A tryptophan sits on a helix of SdhE, an FAD assembly factor from Gammaproteobacteria, with a histidine beside it and arginines nearby. What should a nanobody offer such a surface?

The target, SdhE: MVDDIELNRLSWHSRRGMLELDVLLVPFVKEAYPNLDAEDQARFRKLLACEDQDMFGWFMRREEPADPDLRRMVTIILDRVQPK

The starting nanobody: QVQLQESGGGLVQPGGSLRLSCAASGFNFDTGIMSWVRQAPGEGREWVSDIRLKNGRIFYADSVKGRFTIARDNVKNTLYLLMDSLKSDDTAVYYCARIDDDDYSYSLDGFDHWGQGTQVTVSS

Computed backbone of the complex, before any changes:
Amino acid sequence: MVDDIELNRLSWHSRRGMLELDVLLVPFVKEAYPNLDAEDQARFRKLLACEDQDMFGWFMRREEPADPDLRRMVTIILDRVQPK
Amino acid sequence: QVQLQESGGGLVQPGGSLRLSCAASGFNFDTGIMSWVRQAPGEGREWVSDIRLKNGRIFYADSVKGRFTIARDNVKNTLYLLMDSLKSDDTAVYYCARIDDDDYSYSLDGFDHWGQGTQVTVSS
């Protein structure tokens, strides 16, 4: 279960100040993160420890993370916002 | 061995300012997350601020944003909390805490190391 302190800190850590990242990460914390299983929640927290430039490259599909946990999480985030 | 020791607490009037220090040792001061957490008498702990040491990114709880500033000194291995516009609601014991790089939890149970705390009292 995600308590209020955890969610509050996650929300602030997700706001990177870069539009390309914020439009993906901020809604994900509010709308998707609480419903992930524990392993995917840990993957998201691992993603938040990465540098903005690395995430930008992954979300813009210019690069792929070497770490399989990060690849899975990037996929989950991007799939959530893909047009059908 | 990781050691965290807070200082700088005291009695201050509403509207006043105070600077807390957390002397840190036993770890690489460019890794992990360092935090300030406070606890008012008879209440649970409340997260105040984080700094991610690798890149210096800083985060504040809504209750202190705009009034408190977290800062660090890599030469002295010291974390600071500069508190301005203090209110009676800020009365609490203030703790310095740390998450090592291997622990990504954002709950208060995720902190690996805690200091002993320093008392801040805001009263007229």

Every structure and binding verdict here comes from computation rather than experiment. Numbering runs sequentially along each chain, not by an antibody scheme. Each round mutates the baseline, the best design so far, beginning with a nanobody that has no reliable modelled pose.

Do D50S, R52I and Y106L make this a better or a worse binder?

Result: A worse binder, by prediction. The binder gives up CDR2 charges and a CDR3 ring, but neither version docks convincingly, so contacts cannot explain why. The baseline stays.

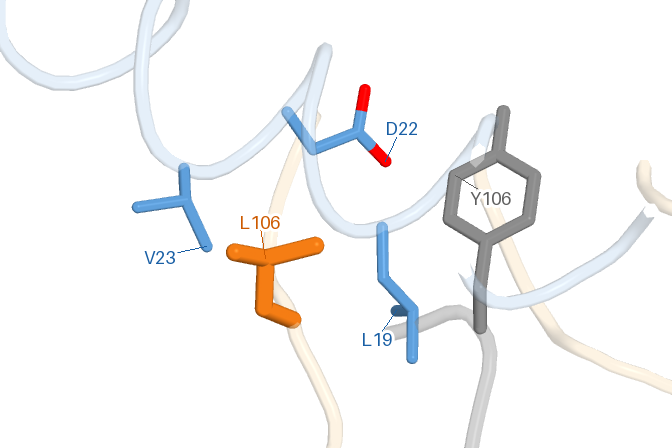
Y106L near target L19, D22 and V23, with the old binder laid onto the new pose (old side chain gray, new orange, target residues blue). Here and below, any dashes link polar atoms that lie close in one sampled model; a bond that most other predictions lack is treated as absent in the text.

Does binding get worse or better with I33W, N55S and F111I?

Result: Better, the prediction says, and this becomes the baseline. A credible pose appears, with the binder's W33, in CDR1, against target H13. Its S55 only grazes target E51, and its I111 makes no lasting contact. A broad indole plausibly suits the histidine ring, though no single mutation can be credited.

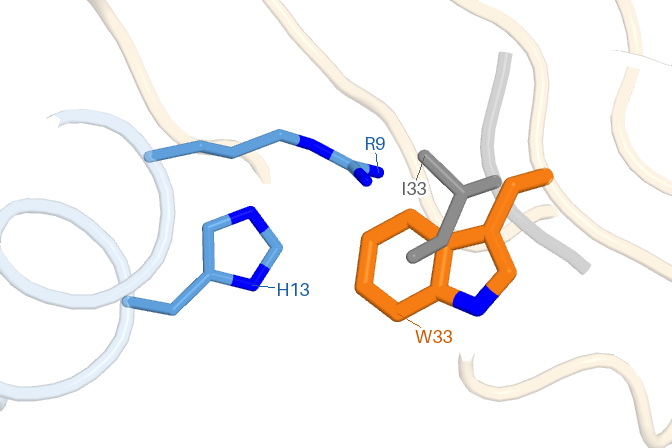
I33W beside target R9 and H13.

Do W33N and Y106E help or harm binding?

Result: They harm predicted binding greatly. The binder loses the indole on target H13 and the tyrosine lying against target E6, R9, L10, H13 and R45, and its pose becomes uncertain. Smaller polar groups probably cannot cover that surface.

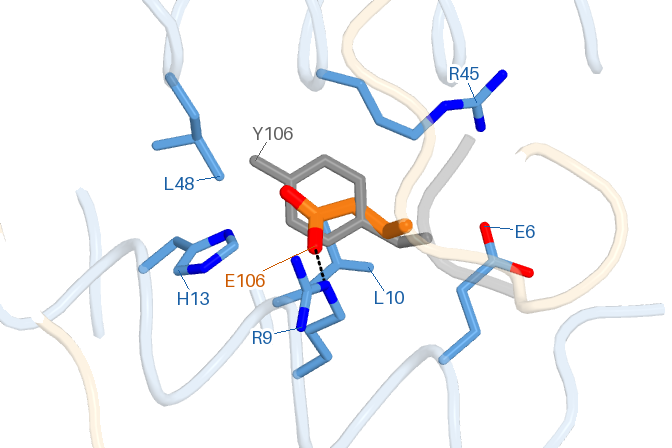
Y106E among target E6, R9, L10, H13 and R45.

Is the binder better or worse with F59T, D101E and D103N?

Result: Better, as modelled, and all are carried forward. In CDR2, phenylalanine touches target H13, whereas threonine meets both W12 and H13. Binder positions 101 and 103 stay off the target. Binder R57 trades a salt bridge with target D52 for a hydrogen bond to the target's L48 backbone, and binder Y106 loses its hydrogen bond to H13. The smaller threonine may let the surfaces settle differently.

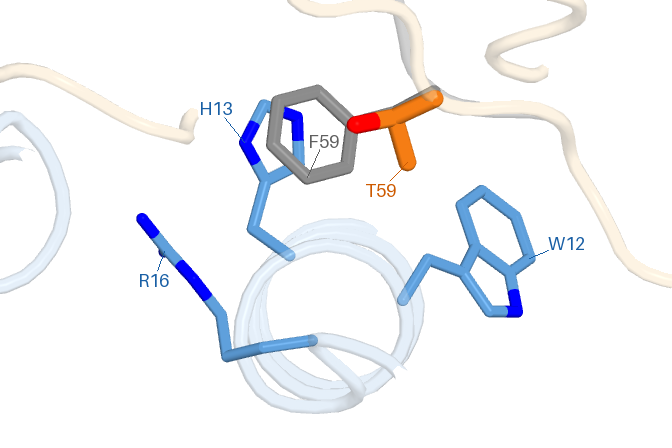
F59T beside target W12, H13 and R16.

Which way does binding go with R57W, Y106V and L108F?

Result: Far worse, by computation, with no dependable pose. In the baseline, binder R57 lies along target R16 and bonds to L48, while binder L108 rests on target I5. Extra bulk may fit poorly there, and valine probably lacks tyrosine's reach.

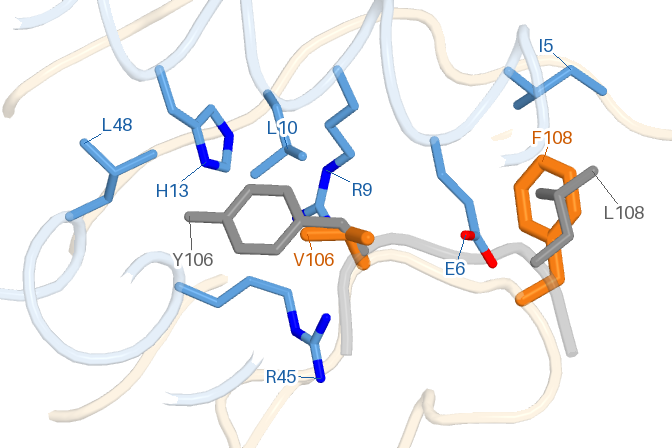
Y106V and L108F with target I5, E6, R9, L10 and H13.

Would S35W with Y106E help or harm?

Result: Severe harm is predicted, and the binder can no longer be placed reliably. Its S35, in CDR1, only skims target R9, so tryptophan may crowd that spot, while glutamate replaces a well-packed ring with a negative charge near target E6.

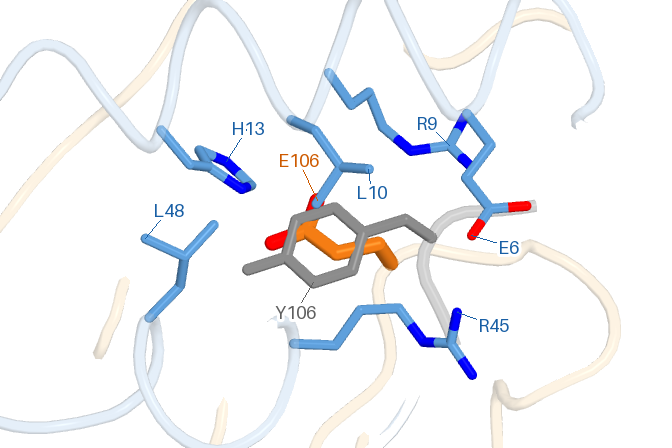
Y106E with target E6, R9, H13 and R45.

Do W33S, S55H and Y106Q give a better or a worse binder?

Result: A far worse one, as computed. Binder H55 gains packing on target E51, but binder S33 leaves the target. The glutamine hydrogen-bonds to target R9 yet misses H13, and the neighbouring CDR3 backbone loses its bonds to target R9 and R45. Uncovering H13 may be part of the cost.

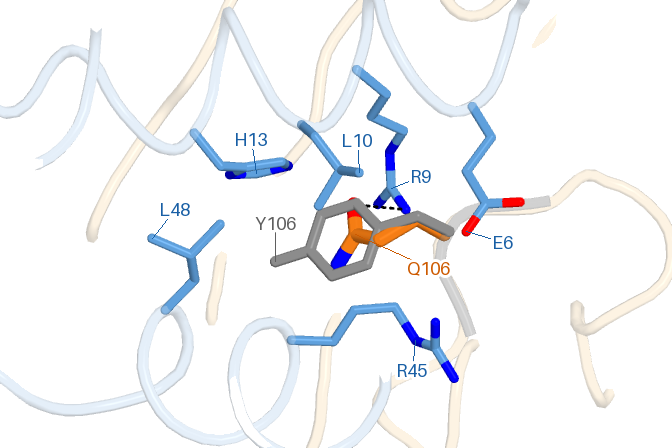
Y106Q among target E6, R9, L10, H13 and R45.

Is binding worse or better after I58K and I99T?

Result: Better, in the model, making this the baseline. Binder position 58, in CDR2, has no stable target contact either way, and 99, in CDR3, gives up a faint touch on target R9. Binder W33 now leans on target A49. Any benefit looks indirect, and the contacts do not settle its cause.

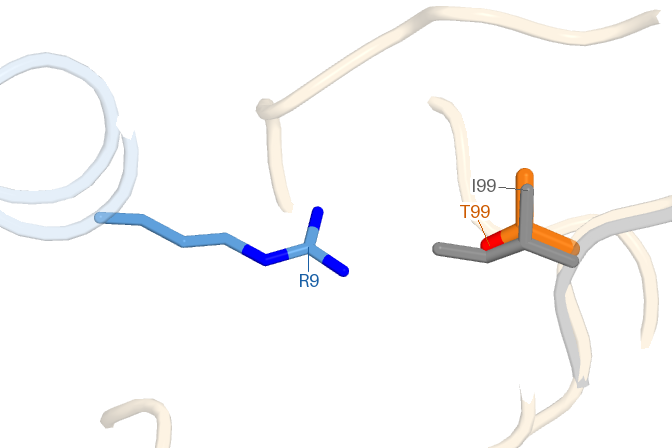
I99T near target R9.

Are T59L and Y106T a help or a harm?

Result: A large predicted harm. Leucine keeps target W12 and H13, but the threonine at binder 106 no longer reaches target H13 or R45. Binder W33 also leaves target A49. New hydrogen bonds, including those to target E6 and R9, apparently cannot replace the packing.

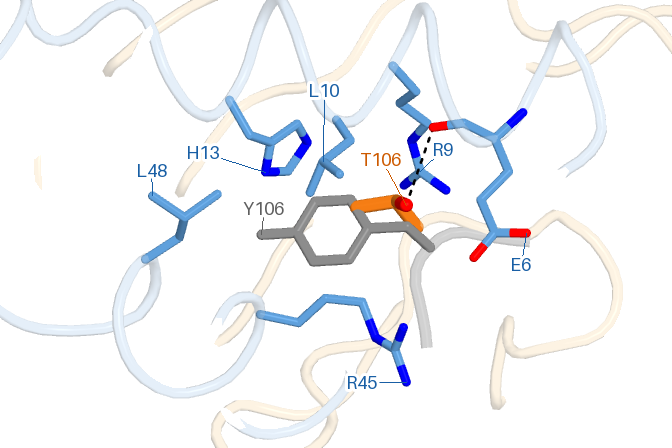
Y106T among target E6, R9, L10, H13 and R45.

Will S55K and Y104E leave us a better or a worse binder?

Result: A worse one is expected. The lysine reaches target E51. Glutamate keeps the backbone hydrogen bond from binder 104 to target R45, but loses tyrosine's packing on R45, K46 and A49. The two basic residues also have long hydrocarbon stems, which may suit a ring more than an opposite charge.

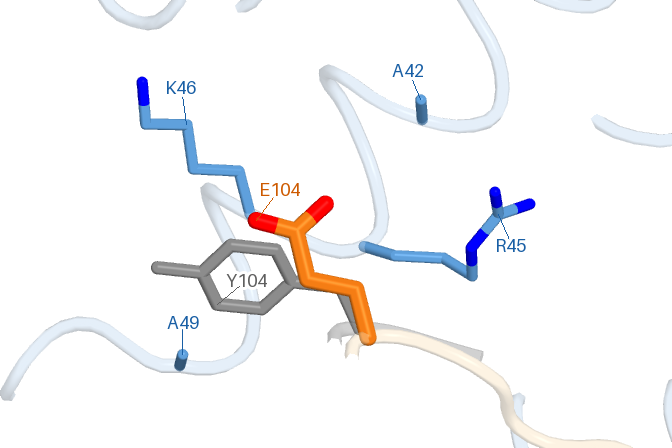
Y104E beside target R45, K46 and A49.

Does binding fall or rise with D50W, R57S and T59N?

Result: Predicted binding falls sharply, and no trustworthy pose remains. Binder D50 ordinarily forms a salt bridge with target R9 and a hydrogen bond with H13. Tryptophan probably cannot stand in for that carboxylate, though the other mutations may contribute too.

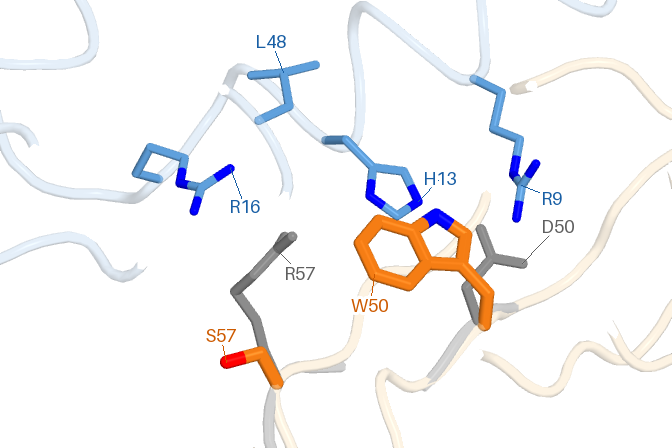
D50W and R57S, laid onto the earlier design's pose, with target R9, H13, R16 and L48.

Do R52K, Y104R and Y106F help or harm?

Result: They do great harm, as modelled. Lysine touches target A49 without arginine's hydrogen bond to its backbone, and binder R104 loses the packing on target R45, K46 and A49. Binder L108 also leaves target I5. Phenylalanine at 106 keeps all of tyrosine's packing partners, so the cost may lie elsewhere, though the missing hydroxyl cannot be ruled out.

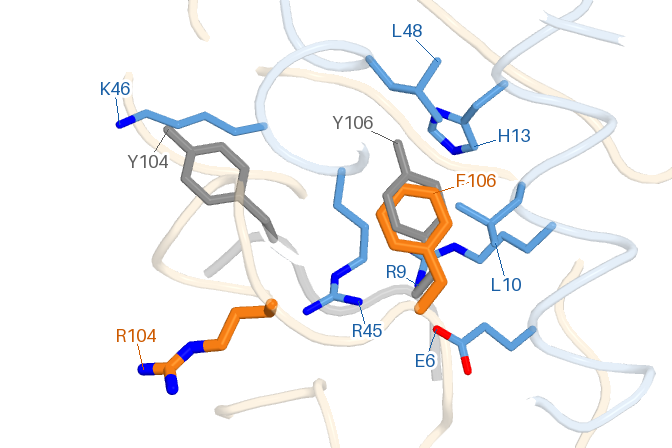
Y106F and Y104R with target E6, R9, H13, R45 and K46.

Is a binder carrying W33L, S35W and Y106Q better or worse?

Result: Much worse, by prediction, and its placement becomes unreliable. The binder's indole on target A49 and its ring at 106 both go, while bulk arrives beside target R9. Lost packing and crowding are both plausible causes.

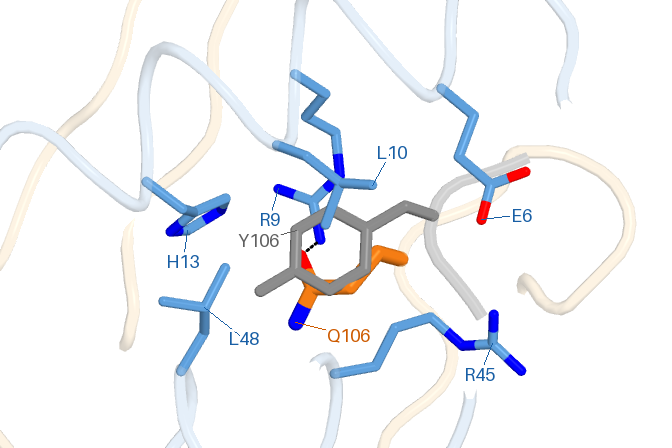
Y106Q with target E6, R9, L10, H13 and R45.

Does binding get better or worse with R52D and T59F?

Result: Far worse, the computation suggests. Binder R52 hydrogen-bonds to the target's A49 backbone, whereas aspartate, shorter and no donor, holds no contact. Phenylalanine still meets target W12 and H13, but bonds from binder R57 and S105 disappear, suggesting a wider shift.

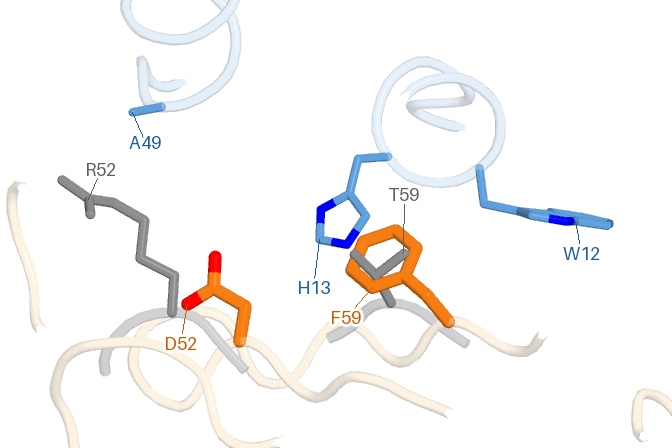
T59F and R52D beside target W12, H13 and A49.

Would R52W, T59Y and Y106L help binding or harm it?

Result: Heavy harm is expected. Tryptophan rests on target A49 without the hydrogen bond, and leucine keeps target R9, L10 and R45 but misses E6 and H13. Binder Y59 gains a bond to target R16, seemingly too little to compensate.

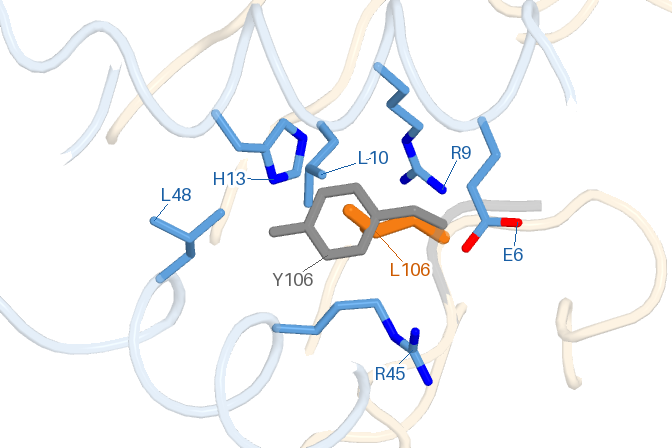
Y106L among target E6, R9, L10, H13 and R45.

Do N28T, F29S and Y104V yield a better or a worse binder?

Result: A far worse binder, in the model. The CDR1 positions have no lasting target contact before or after. Valine keeps the backbone bond to target R45 but loses the packing on R45, K46 and A49. That loss may matter, as may a change in CDR1's shape.

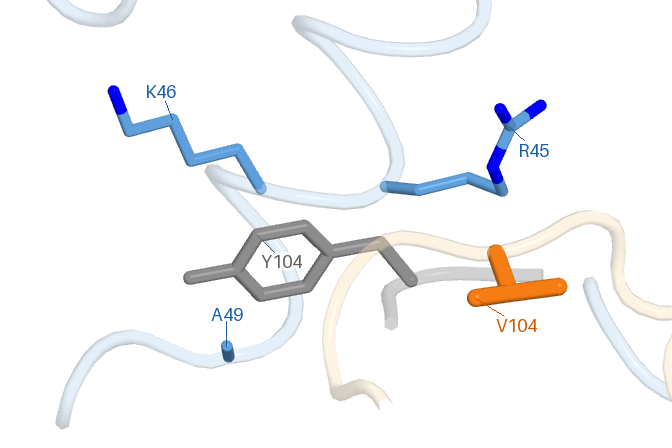
Y104V beside target R45, K46 and A49.

Is binding worse or better with W33I, T59F and Y104I?

Result: Much worse, as predicted. Binder I33 leaves target A49 and merely brushes R9 and H13, while binder I104 retains only its backbone bond. Phenylalanine stays on target W12 and H13, but the binder's framework loses contacts with target W12 and R15. Branched side chains seem poor substitutes for the flat rings.

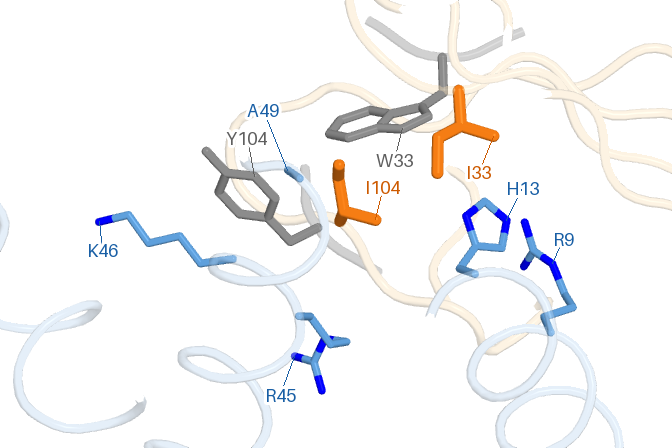
Y104I and W33I with target R9, H13, R45, K46 and A49.

Are D30N, T59F and S107G helpful or harmful?

Result: Harmful, by computation. Their own partners are unchanged: binder 30 stays off the target, 59 meets target W12 and H13, and 107 grazes target E6. Elsewhere, hydrogen bonds rearrange, binder S105 loses target R9, and binder L108 leaves target I5. Bulk at 59 or a more flexible CDR3 could be responsible.

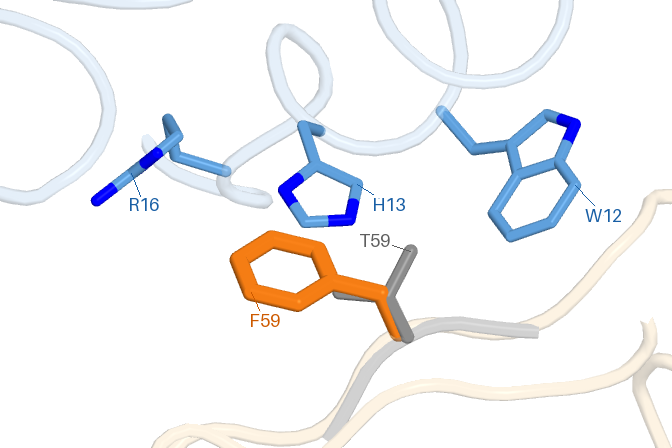
T59F beside target W12, H13 and R16.

The best design overall carries I33W, N55S, I58K, F59T, I99T, D101E, D103N and F111I. It has a confidently modelled interface and is predicted to bind far better than the start.

Its sequence: QVQLQESGGGLVQPGGSLRLSCAASGFNFDTGWMSWVRQAPGEGREWVSDIRLKSGRKTYADSVKGRFTIARDNVKNTLYLLMDSLKSDDTAVYYCARTDEDNYSYSLDGIDHWGQGTQVTVSS

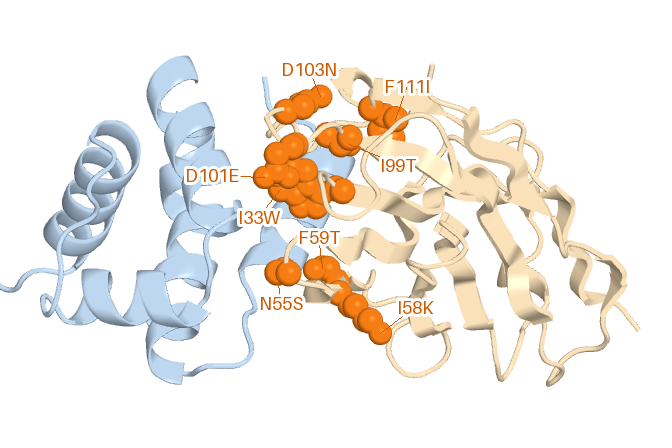
The whole final complex, target pale blue and binder pale orange, with side chains that differ from the start as orange spheres.

What, then, does SdhE want? The predictions favor two CDR3 tyrosines: Y106 across target E6, R9, L10, H13 and R45, and Y104 along target R45, K46 and A49. Beside them, the binder's S105 backbone bonds to target R9 and its L108 covers target I5.

They also favor a broad ring at binder 33, a carboxylate at 50 for target R9 and H13, long hydrogen-bond donors at 52 and 57 for the target's A49 and L48 backbone, and a small threonine at 59 against target W12 and H13. The binder's framework contributes W47, A61 and D62, which meet target R9, W12 and R15 respectively.

The predictions disfavor variants that replace either tyrosine, shrink W33, swap out R52 or add bulk at binder 35 or 59. Since every round combines mutations, each of these preferences remains an inference.